# Recognition of a bacterial acylphosphatase by a nanobody

The target is a bacterial acylphosphatase: MVENIKTYKVLLSGRVQGVGFRYFAESVAGKYSVKGYVKNTPVGKVEILCQGEEEEVVAFMDEVRKGPAFSVITGMVNQEVLDNKIYNSFEIKY

The starting nanobody, numbered sequentially along its chain: QVQLVESGGGLVQAGGSLRLSCAASGFTVSNNNMYWYRQAPGKEREWVAAIYWDGGSTRYADSVKGRFTISRDNAKNTVYLQMNSLKPEDTAVYYCNVRIRIGKYDYEKYWGQGTQVTVSA

In silico complex, binder last:
Amino acid sequence: MVENIKTYKVLLSGRVQGVGFRYFAESVAGKYSVKGYVKNTPVGKVEILCQGEEEEVVAFMDEVRKGPAFSVITGMVNQEVLDNKIYNSFEIKY
Amino acid sequence: QVQLVESGGGLVQAGGSLRLSCAASGFTVSNNNMYWYRQAPGKEREWVAAIYWDGGSTRYADSVKGRFTISRDNAKNTVYLQMNSLKPEDTAVYYCNVRIRIGKYDYEKYWGQGTQVTVSA
């Protein structure tokens, strides 16, 4: 069966650093078999790249929008990435 | 041997209900993400519903939300799709699918042979 693989880059704003967001994102990625990475940005945001089948990536993004306890998400911007780089895991970047 | 056998399809009038069953063997349904897909004539296969291994949370395509319910019976190793308020646009072959985990982020996909649902006006 041919997979419908999608890749999105997500930028989260608000109280998103220092609240366990990267570990939360990794946990959600494992649940939906989504690959890519999560990292803190120098300007206080969280950047996520998520790759997987479309229904899994959508599920991942919906759950990530809820955020972990003590987070406050004030903005979430996502954009489809159209290159063909393939990810094999979901990595927490530091 | 992983097997998925769908049943419960048929002909029903608009507004009616059907319950599809997916009997699984060769793996434990509660340990894996389970899905229903459908394929209408001349269209690509589309996702309908999912039930997830971790706590049994569910998700639905927008076109079926509020009308369809995915569930499982772990003792019977079976997944169900309760379809209510059926519309002619729900006419399709419905497929059961499992993504059997082989690593933290890796899985193998298996499909059933499908069951026909036909909804007449």

All structures and binding outcomes here are computed, and none has been measured.

## CDR2 and the base of CDR3

The first design mutates the binder's Tyr52, a CDR2 residue resting against the target's Tyr32, to Phe. Predicted affinity worsens, and the starting sequence remains the working design. Phe52 still meets Tyr32, but the binder's Tyr105 loses its hydrogen bond to the target's Glu26. The deleted hydroxyl has no steady hydrogen bond to the target, so the contacts do not readily explain the loss.

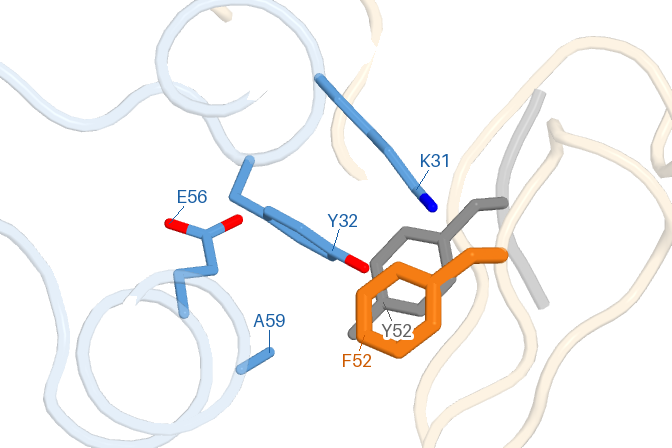
Tyr52 to Phe beside the target's Lys31, Tyr32, Glu56 and Ala59, with the old side chain gray, the new one orange and target residues blue. Here and below, any dashes link polar atoms that lie close in one sampled model; the text counts only contacts that most of the models share.

The next design combines Asp54 to Trp in CDR2 with Arg99 to Lys in CDR3. Asp54 forms a salt bridge with the target's Lys31, and Arg99 with its Glu55 and Glu56. Modelled binding is enhanced, and both mutations enter the working design. Trp54 lies against Lys31 and Tyr32, while Lys99 keeps the arginine's partners and adds the target's Glu53. The binder's Asn33 gives up a hydrogen bond to the Lys31 backbone. Broader nonpolar contact and better charge pairing are both plausible benefits, but neither mutation can be credited alone.

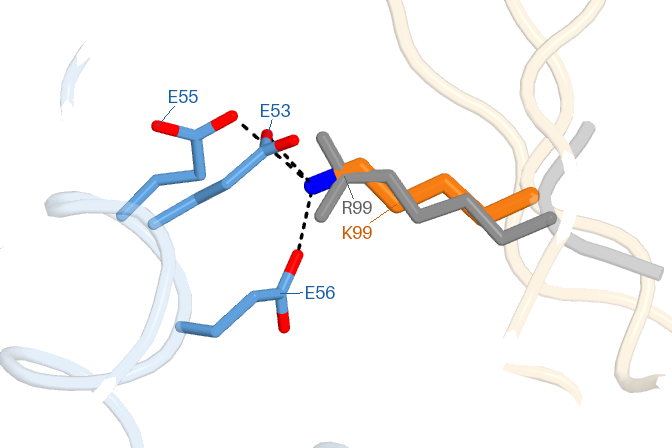
Arg99 to Lys, with the target's Glu53, Glu55 and Glu56.

## The CDR3 loop

Ile102 to Thr alters a CDR3 residue that makes no lasting contact with the target. In the prediction, this binder outperforms the working design, and Thr102 is carried forward. The threonine also stays clear of the target, so contacts offer no explanation. A smaller, more polar side chain may simply suit the loop better.

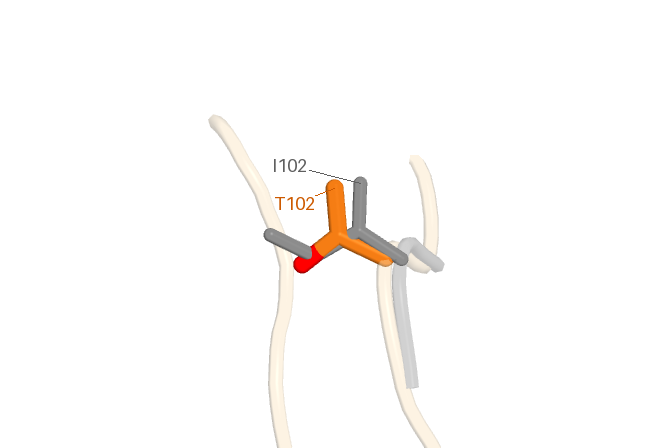
Ile102 to Thr, with no target residue near enough to be drawn.

Tyr105 to Lys replaces a CDR3 ring that nestles among the target's Ala29, Gly30, Lys35, Ser89 and Phe90 and hydrogen-bonds to its Glu26. Computed affinity falls far below that of the working design, which keeps Tyr105. No reliable bound arrangement emerges. A flexible lysine probably cannot fill the space of a flat ring, and it would bring positive charge close to Lys35.

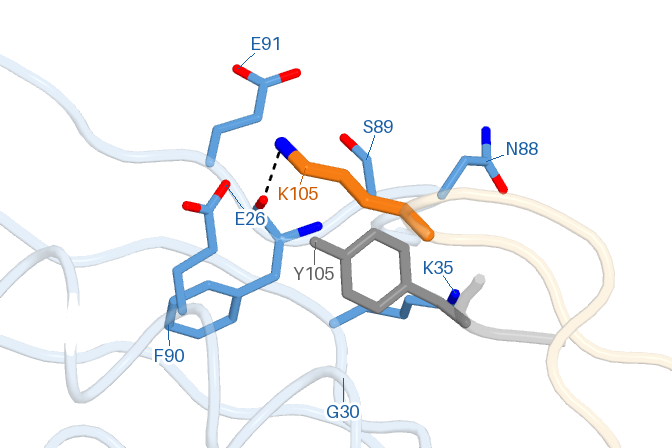
Tyr105 to Lys among target residues including Glu26, Gly30, Lys35, Ser89 and Phe90.

Next door, Lys104 to Arg changes a binder residue that pairs with the target's Glu26. Predicted affinity is roughly maintained, and Lys104 stays. Arginine preserves the salt bridge and also touches the target's Gly30, with small contact shifts elsewhere. Either positive side chain appears to serve here.

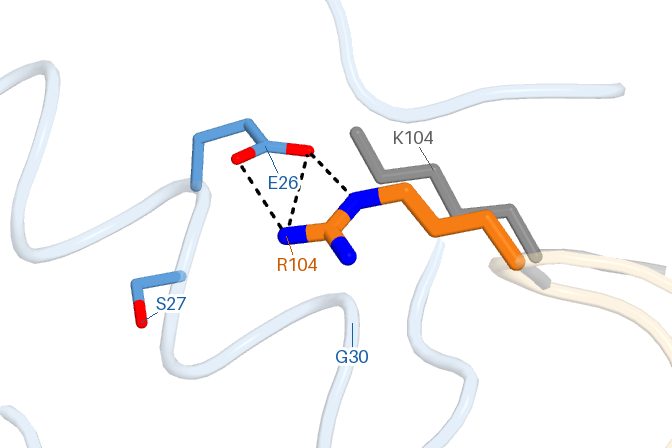
Lys104 to Arg, with the target's Glu26, Ser27 and Gly30.

## Around the target's Tyr32 and Glu56

Tyr52 to Met puts a flexible chain in place of the binder's ring against the target's Tyr32. Modelled binding is greatly diminished, and the working design is unchanged. The model cannot place this nanobody on the target with confidence. Since Phe costs less, an aromatic ring seems to matter at this position, with tyrosine the best of those compared.

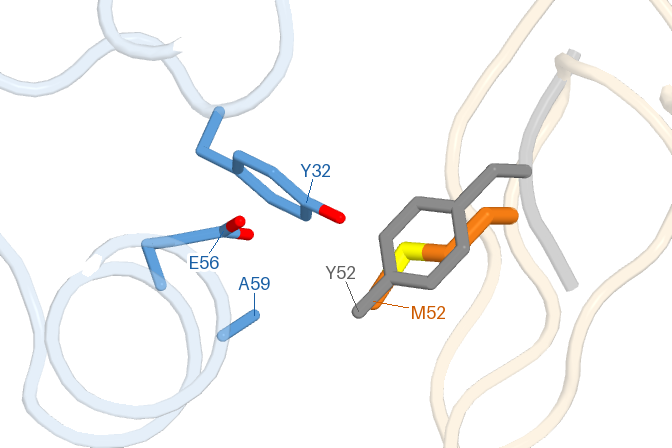
Tyr52 to Met near the target's Tyr32, Glu56 and Ala59.

In CDR1, Tyr35 to Asp removes a side chain that leans on the target's Glu56 and hydrogen-bonds to it. This binder is predicted to underperform the working design by a wide margin and is set aside. Asp35 makes no steady contact, and the target's Glu55 loses both its packing with the binder's Tyr37 and its salt bridge with Lys99. The cause could be the missing ring, or repulsion between the new carboxylate and the glutamates.

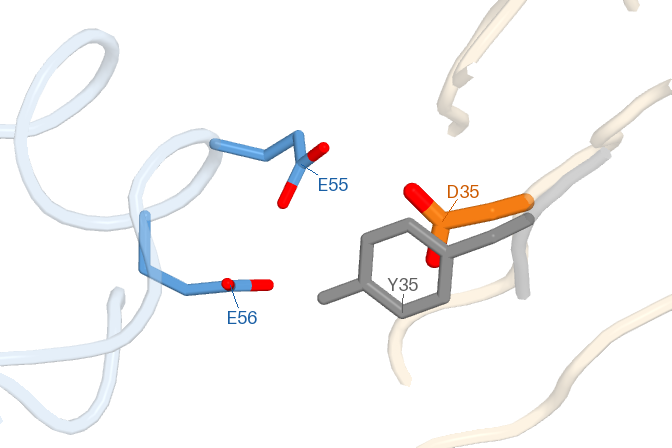
Tyr35 to Asp, facing the target's Glu55 and Glu56.

## The end of the target's Glu26–Tyr32 helix

Arg101 to Lys concerns a CDR3 residue that reaches the backbone of the target's Gly30 in the starting complex but has no stable contact in the working design. Computed affinity improves, and Lys101 is adopted. The lysine hydrogen-bonds to the Gly30 backbone and to the target's Ser33. Carbonyl oxygens near the end of a helix are often free to accept hydrogen bonds, and a compact amino group may fit there better than arginine's broad guanidinium.

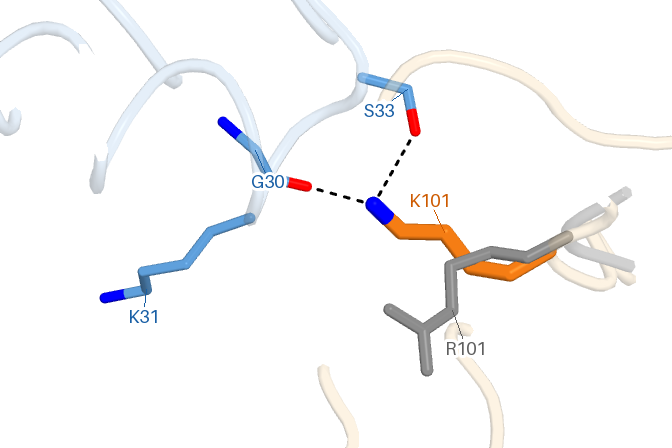
Arg101 to Lys, with the target's Gly30, Lys31 and Ser33.

## Contacts along the target's Glu55–Asp62 helix

One design pairs Trp54 to Asp, a reversion, with Arg59 to Tyr, both in CDR2. Trp54 covers the target's Lys31 and Tyr32, while Arg59 lies across its Val58 and Ala59 and forms a salt bridge with Asp62. Predicted affinity worsens, so neither mutation is kept. Asp54 regains the Lys31 salt bridge but does not touch Tyr32. Tyr59 keeps the packing and offers Asp62 a neutral hydrogen bond. Losing either the large ring or the positive charge could account for the decline.

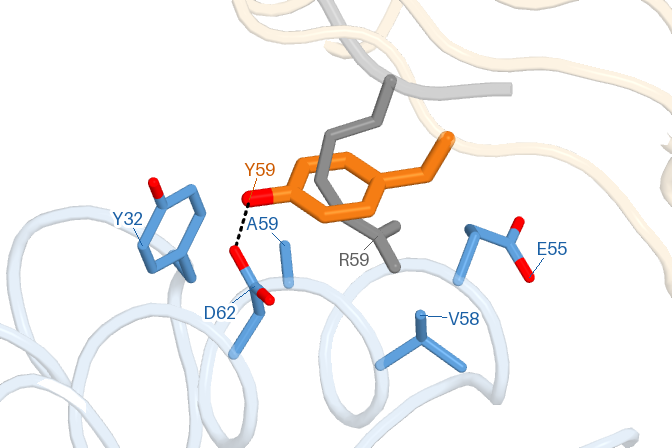
Arg59 to Tyr beside target residues including Val58, Ala59 and Asp62.

Tyr35 to His is then combined with Tyr105 to Asp. The binder's Tyr35 engages the target's Glu56, and Tyr105 spans its Glu26, Ala29, Gly30, Lys35, Ser89 and Phe90, with a hydrogen bond to the Phe90 backbone. Modelled binding is sharply diminished, and both tyrosines stay. His35 still hydrogen-bonds to Glu56. Asp105 holds on to Lys35, Ser89 and Phe90 but loses Glu26, Ala29 and Gly30, and the binder's Lys99 parts from the target's Glu55 and Glu56. The lost ring at 105 is a likely contributor, although the two effects cannot be separated.

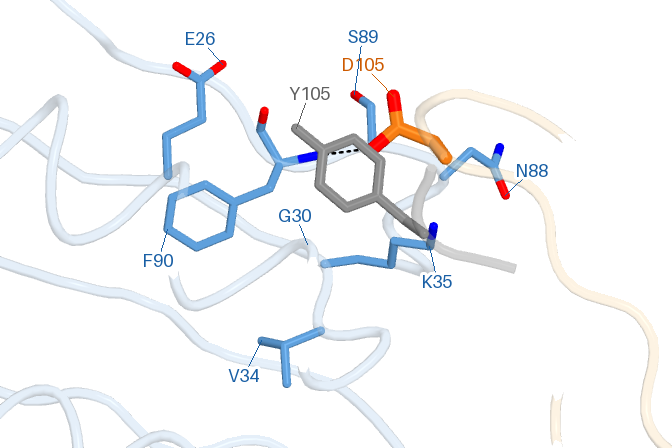
Tyr105 to Asp among target residues including Glu26, Gly30, Lys35, Ser89 and Phe90.

Arg59 to Phe, made alone, revisits the binder residue that crosses the target's Val58 and Ala59 to pair with Asp62. The resulting binder underperforms the working design in the model, and Arg59 is retained. Phe59 packs against the same residues, and the framework's Trp47 gains contact with Val58, but the salt bridge is gone. Together with the Tyr59 design, this suggests that aromatic packing does not make up for the charge pair.

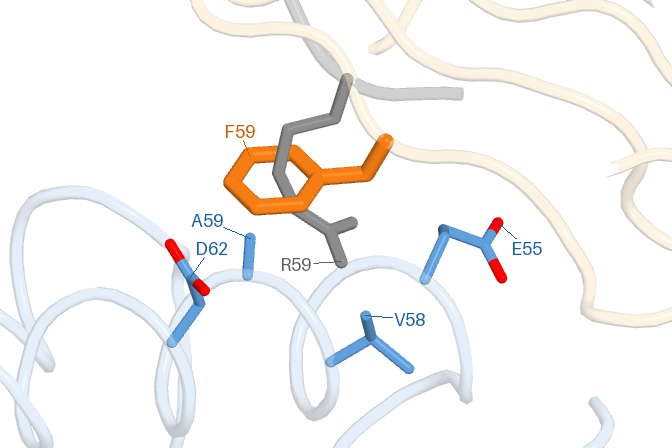
Arg59 to Phe, with the target's Glu55, Val58, Ala59 and Asp62.

## CDR1 and its partner loops

Asn33 to Asp changes a CDR1 residue that only grazes the target's Lys31. Computed affinity drops steeply relative to the working design, which keeps Asn33. The aspartate sits near the target's Glu56, and several contacts lapse, including that between the binder's Trp54 and the target's Tyr32. Because Asn and Asp are almost the same shape, charge repulsion is the likely cause. A residue with little direct contact can still be constrained by its electrostatic surroundings.

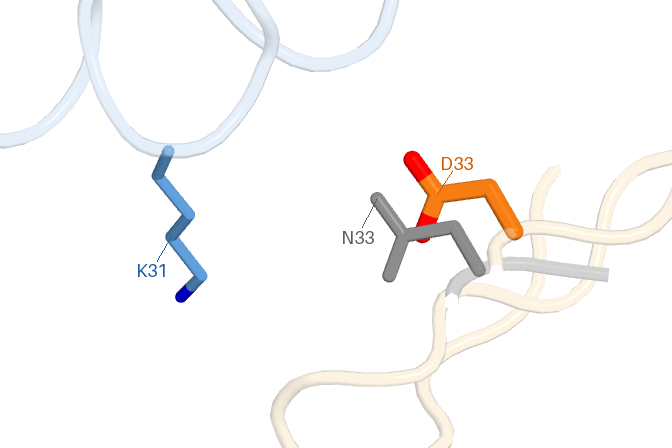
Asn33 to Asp, with the target's Lys31.

Another design joins Tyr35 to Trp with Tyr52 to Arg, replacing the binder's rings against the target's Glu56 and Tyr32, respectively. Predicted affinity is much worse, and the working design stands. No dependable model of the complex results. Tryptophan may crowd the interface, and arginine, like methionine, removes the ring at 52, but the blame cannot be apportioned.

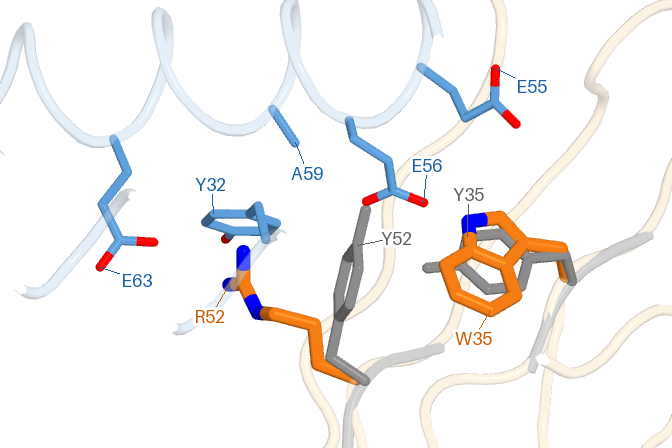
Tyr52 to Arg and Tyr35 to Trp, laid onto the earlier design's pose near target residues including Tyr32, Glu55 and Glu56.

Tyr35 to Asn is tried together with Tyr105 to Lys. The first tyrosine bonds to the target's Glu56, and the second occupies the site between its Glu26 and Phe90. Modelled binding is greatly diminished, and neither mutation is carried forward. The nanobody's placement is again uncertain. Lys105 alone has a similar effect, so this design says little about Asn35.

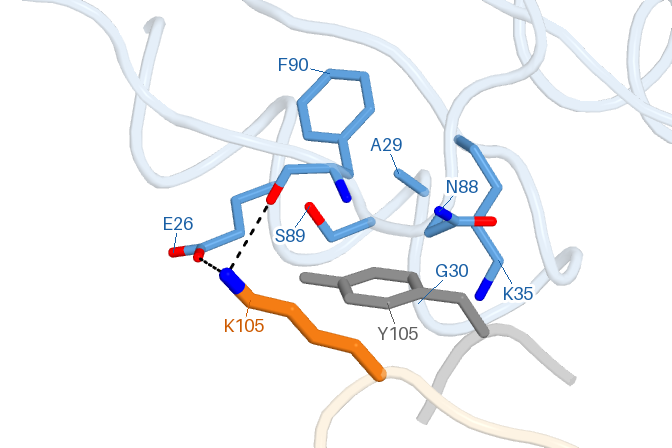
Tyr105 to Lys, with target residues including Glu26, Ala29, Lys35 and Phe90.

In CDR3, Asp106 to Lys accompanies Tyr107 to Trp. Asp106 forms a salt bridge with the target's Lys35, while Tyr107 rests on its Ser33 and Glu53 and hydrogen-bonds to the latter. This binder is predicted to fall far short of the working design and is dropped. The model finds no convincing way to dock it. Reversing the charge would set lysine against lysine, and tryptophan adds bulk while removing the hydroxyl. Either could be responsible.

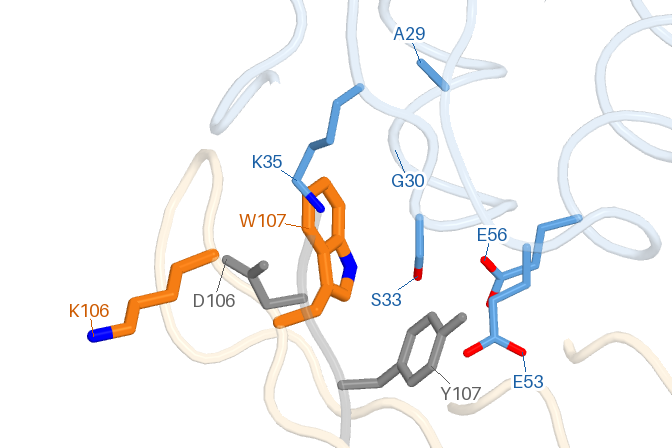
Tyr107 to Trp and Asp106 to Lys, near target residues including Ser33, Lys35 and Glu53.

Tyr35 to Asn, now on its own, removes the binder's ring and hydroxyl from the target's Glu56. Computed affinity is about the same as that of the working design, which keeps Tyr35. Asn35 has no persistent contact, while the binder's Tyr107 picks up packing against Glu56. The tyrosine's contacts therefore seem dispensable, and the large penalty for the similarly sized Asp35 probably comes from its negative charge.

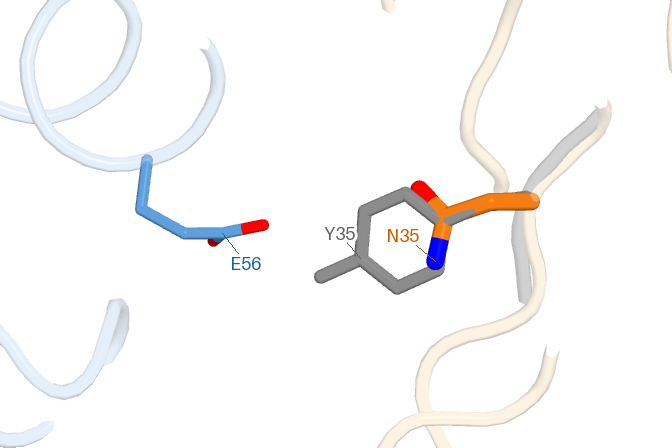
Tyr35 to Asn, with the target's Glu56.

## The whole interface

The best design overall carries Asp54 to Trp, Arg99 to Lys, Arg101 to Lys and Ile102 to Thr. It is predicted to bind far better than the starting nanobody, with a confidently modelled interface.

Its sequence is: QVQLVESGGGLVQAGGSLRLSCAASGFTVSNNNMYWYRQAPGKEREWVAAIYWWGGSTRYADSVKGRFTISRDNAKNTVYLQMNSLKPEDTAVYYCNVKIKTGKYDYEKYWGQGTQVTVSA

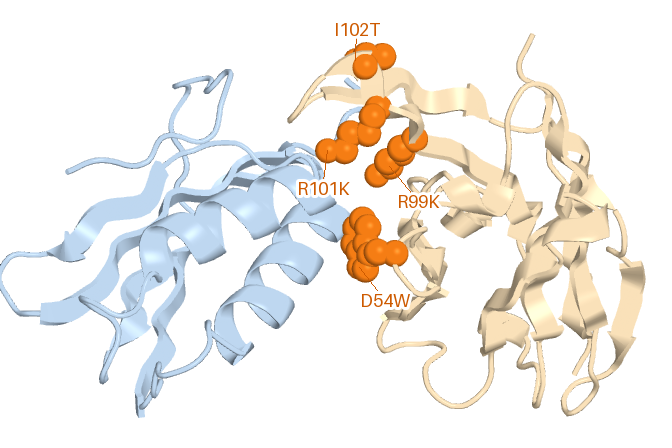
The final complex, with the target pale blue, the binder pale orange and the side chains that differ from the start as orange spheres.

The predictions favor a binder that meets this largely acidic surface with well-placed positive charges: Lys99 at the target's Glu53, Glu55 and Glu56, Arg59 at its Asp62, and Lys or Arg at 104 facing its Glu26. They prefer Lys at 101, where it bonds to the target's Gly30 and Ser33, and Thr over Ile at 102, for reasons the contacts do not reveal.

They also favor particular rings. The binder's Tyr105 fills the site between the target's Glu26 and Phe90, and Tyr52 rests on its Tyr32. Trp54 covers the target's Lys31 and Tyr32, though its benefit is never isolated. The binder's Asp106 and Tyr107, facing the target's Lys35 and Glu53, are best left in place, on the evidence of one joint change.

The predictions weigh against removing the ring at binder position 52 or 105, trading Arg59 for an aromatic residue, and placing negative charge at 33 or 35, near the target's Glu56. Position 35 accepts either Tyr or Asn, so avoiding an acid there appears to matter more than making a contact.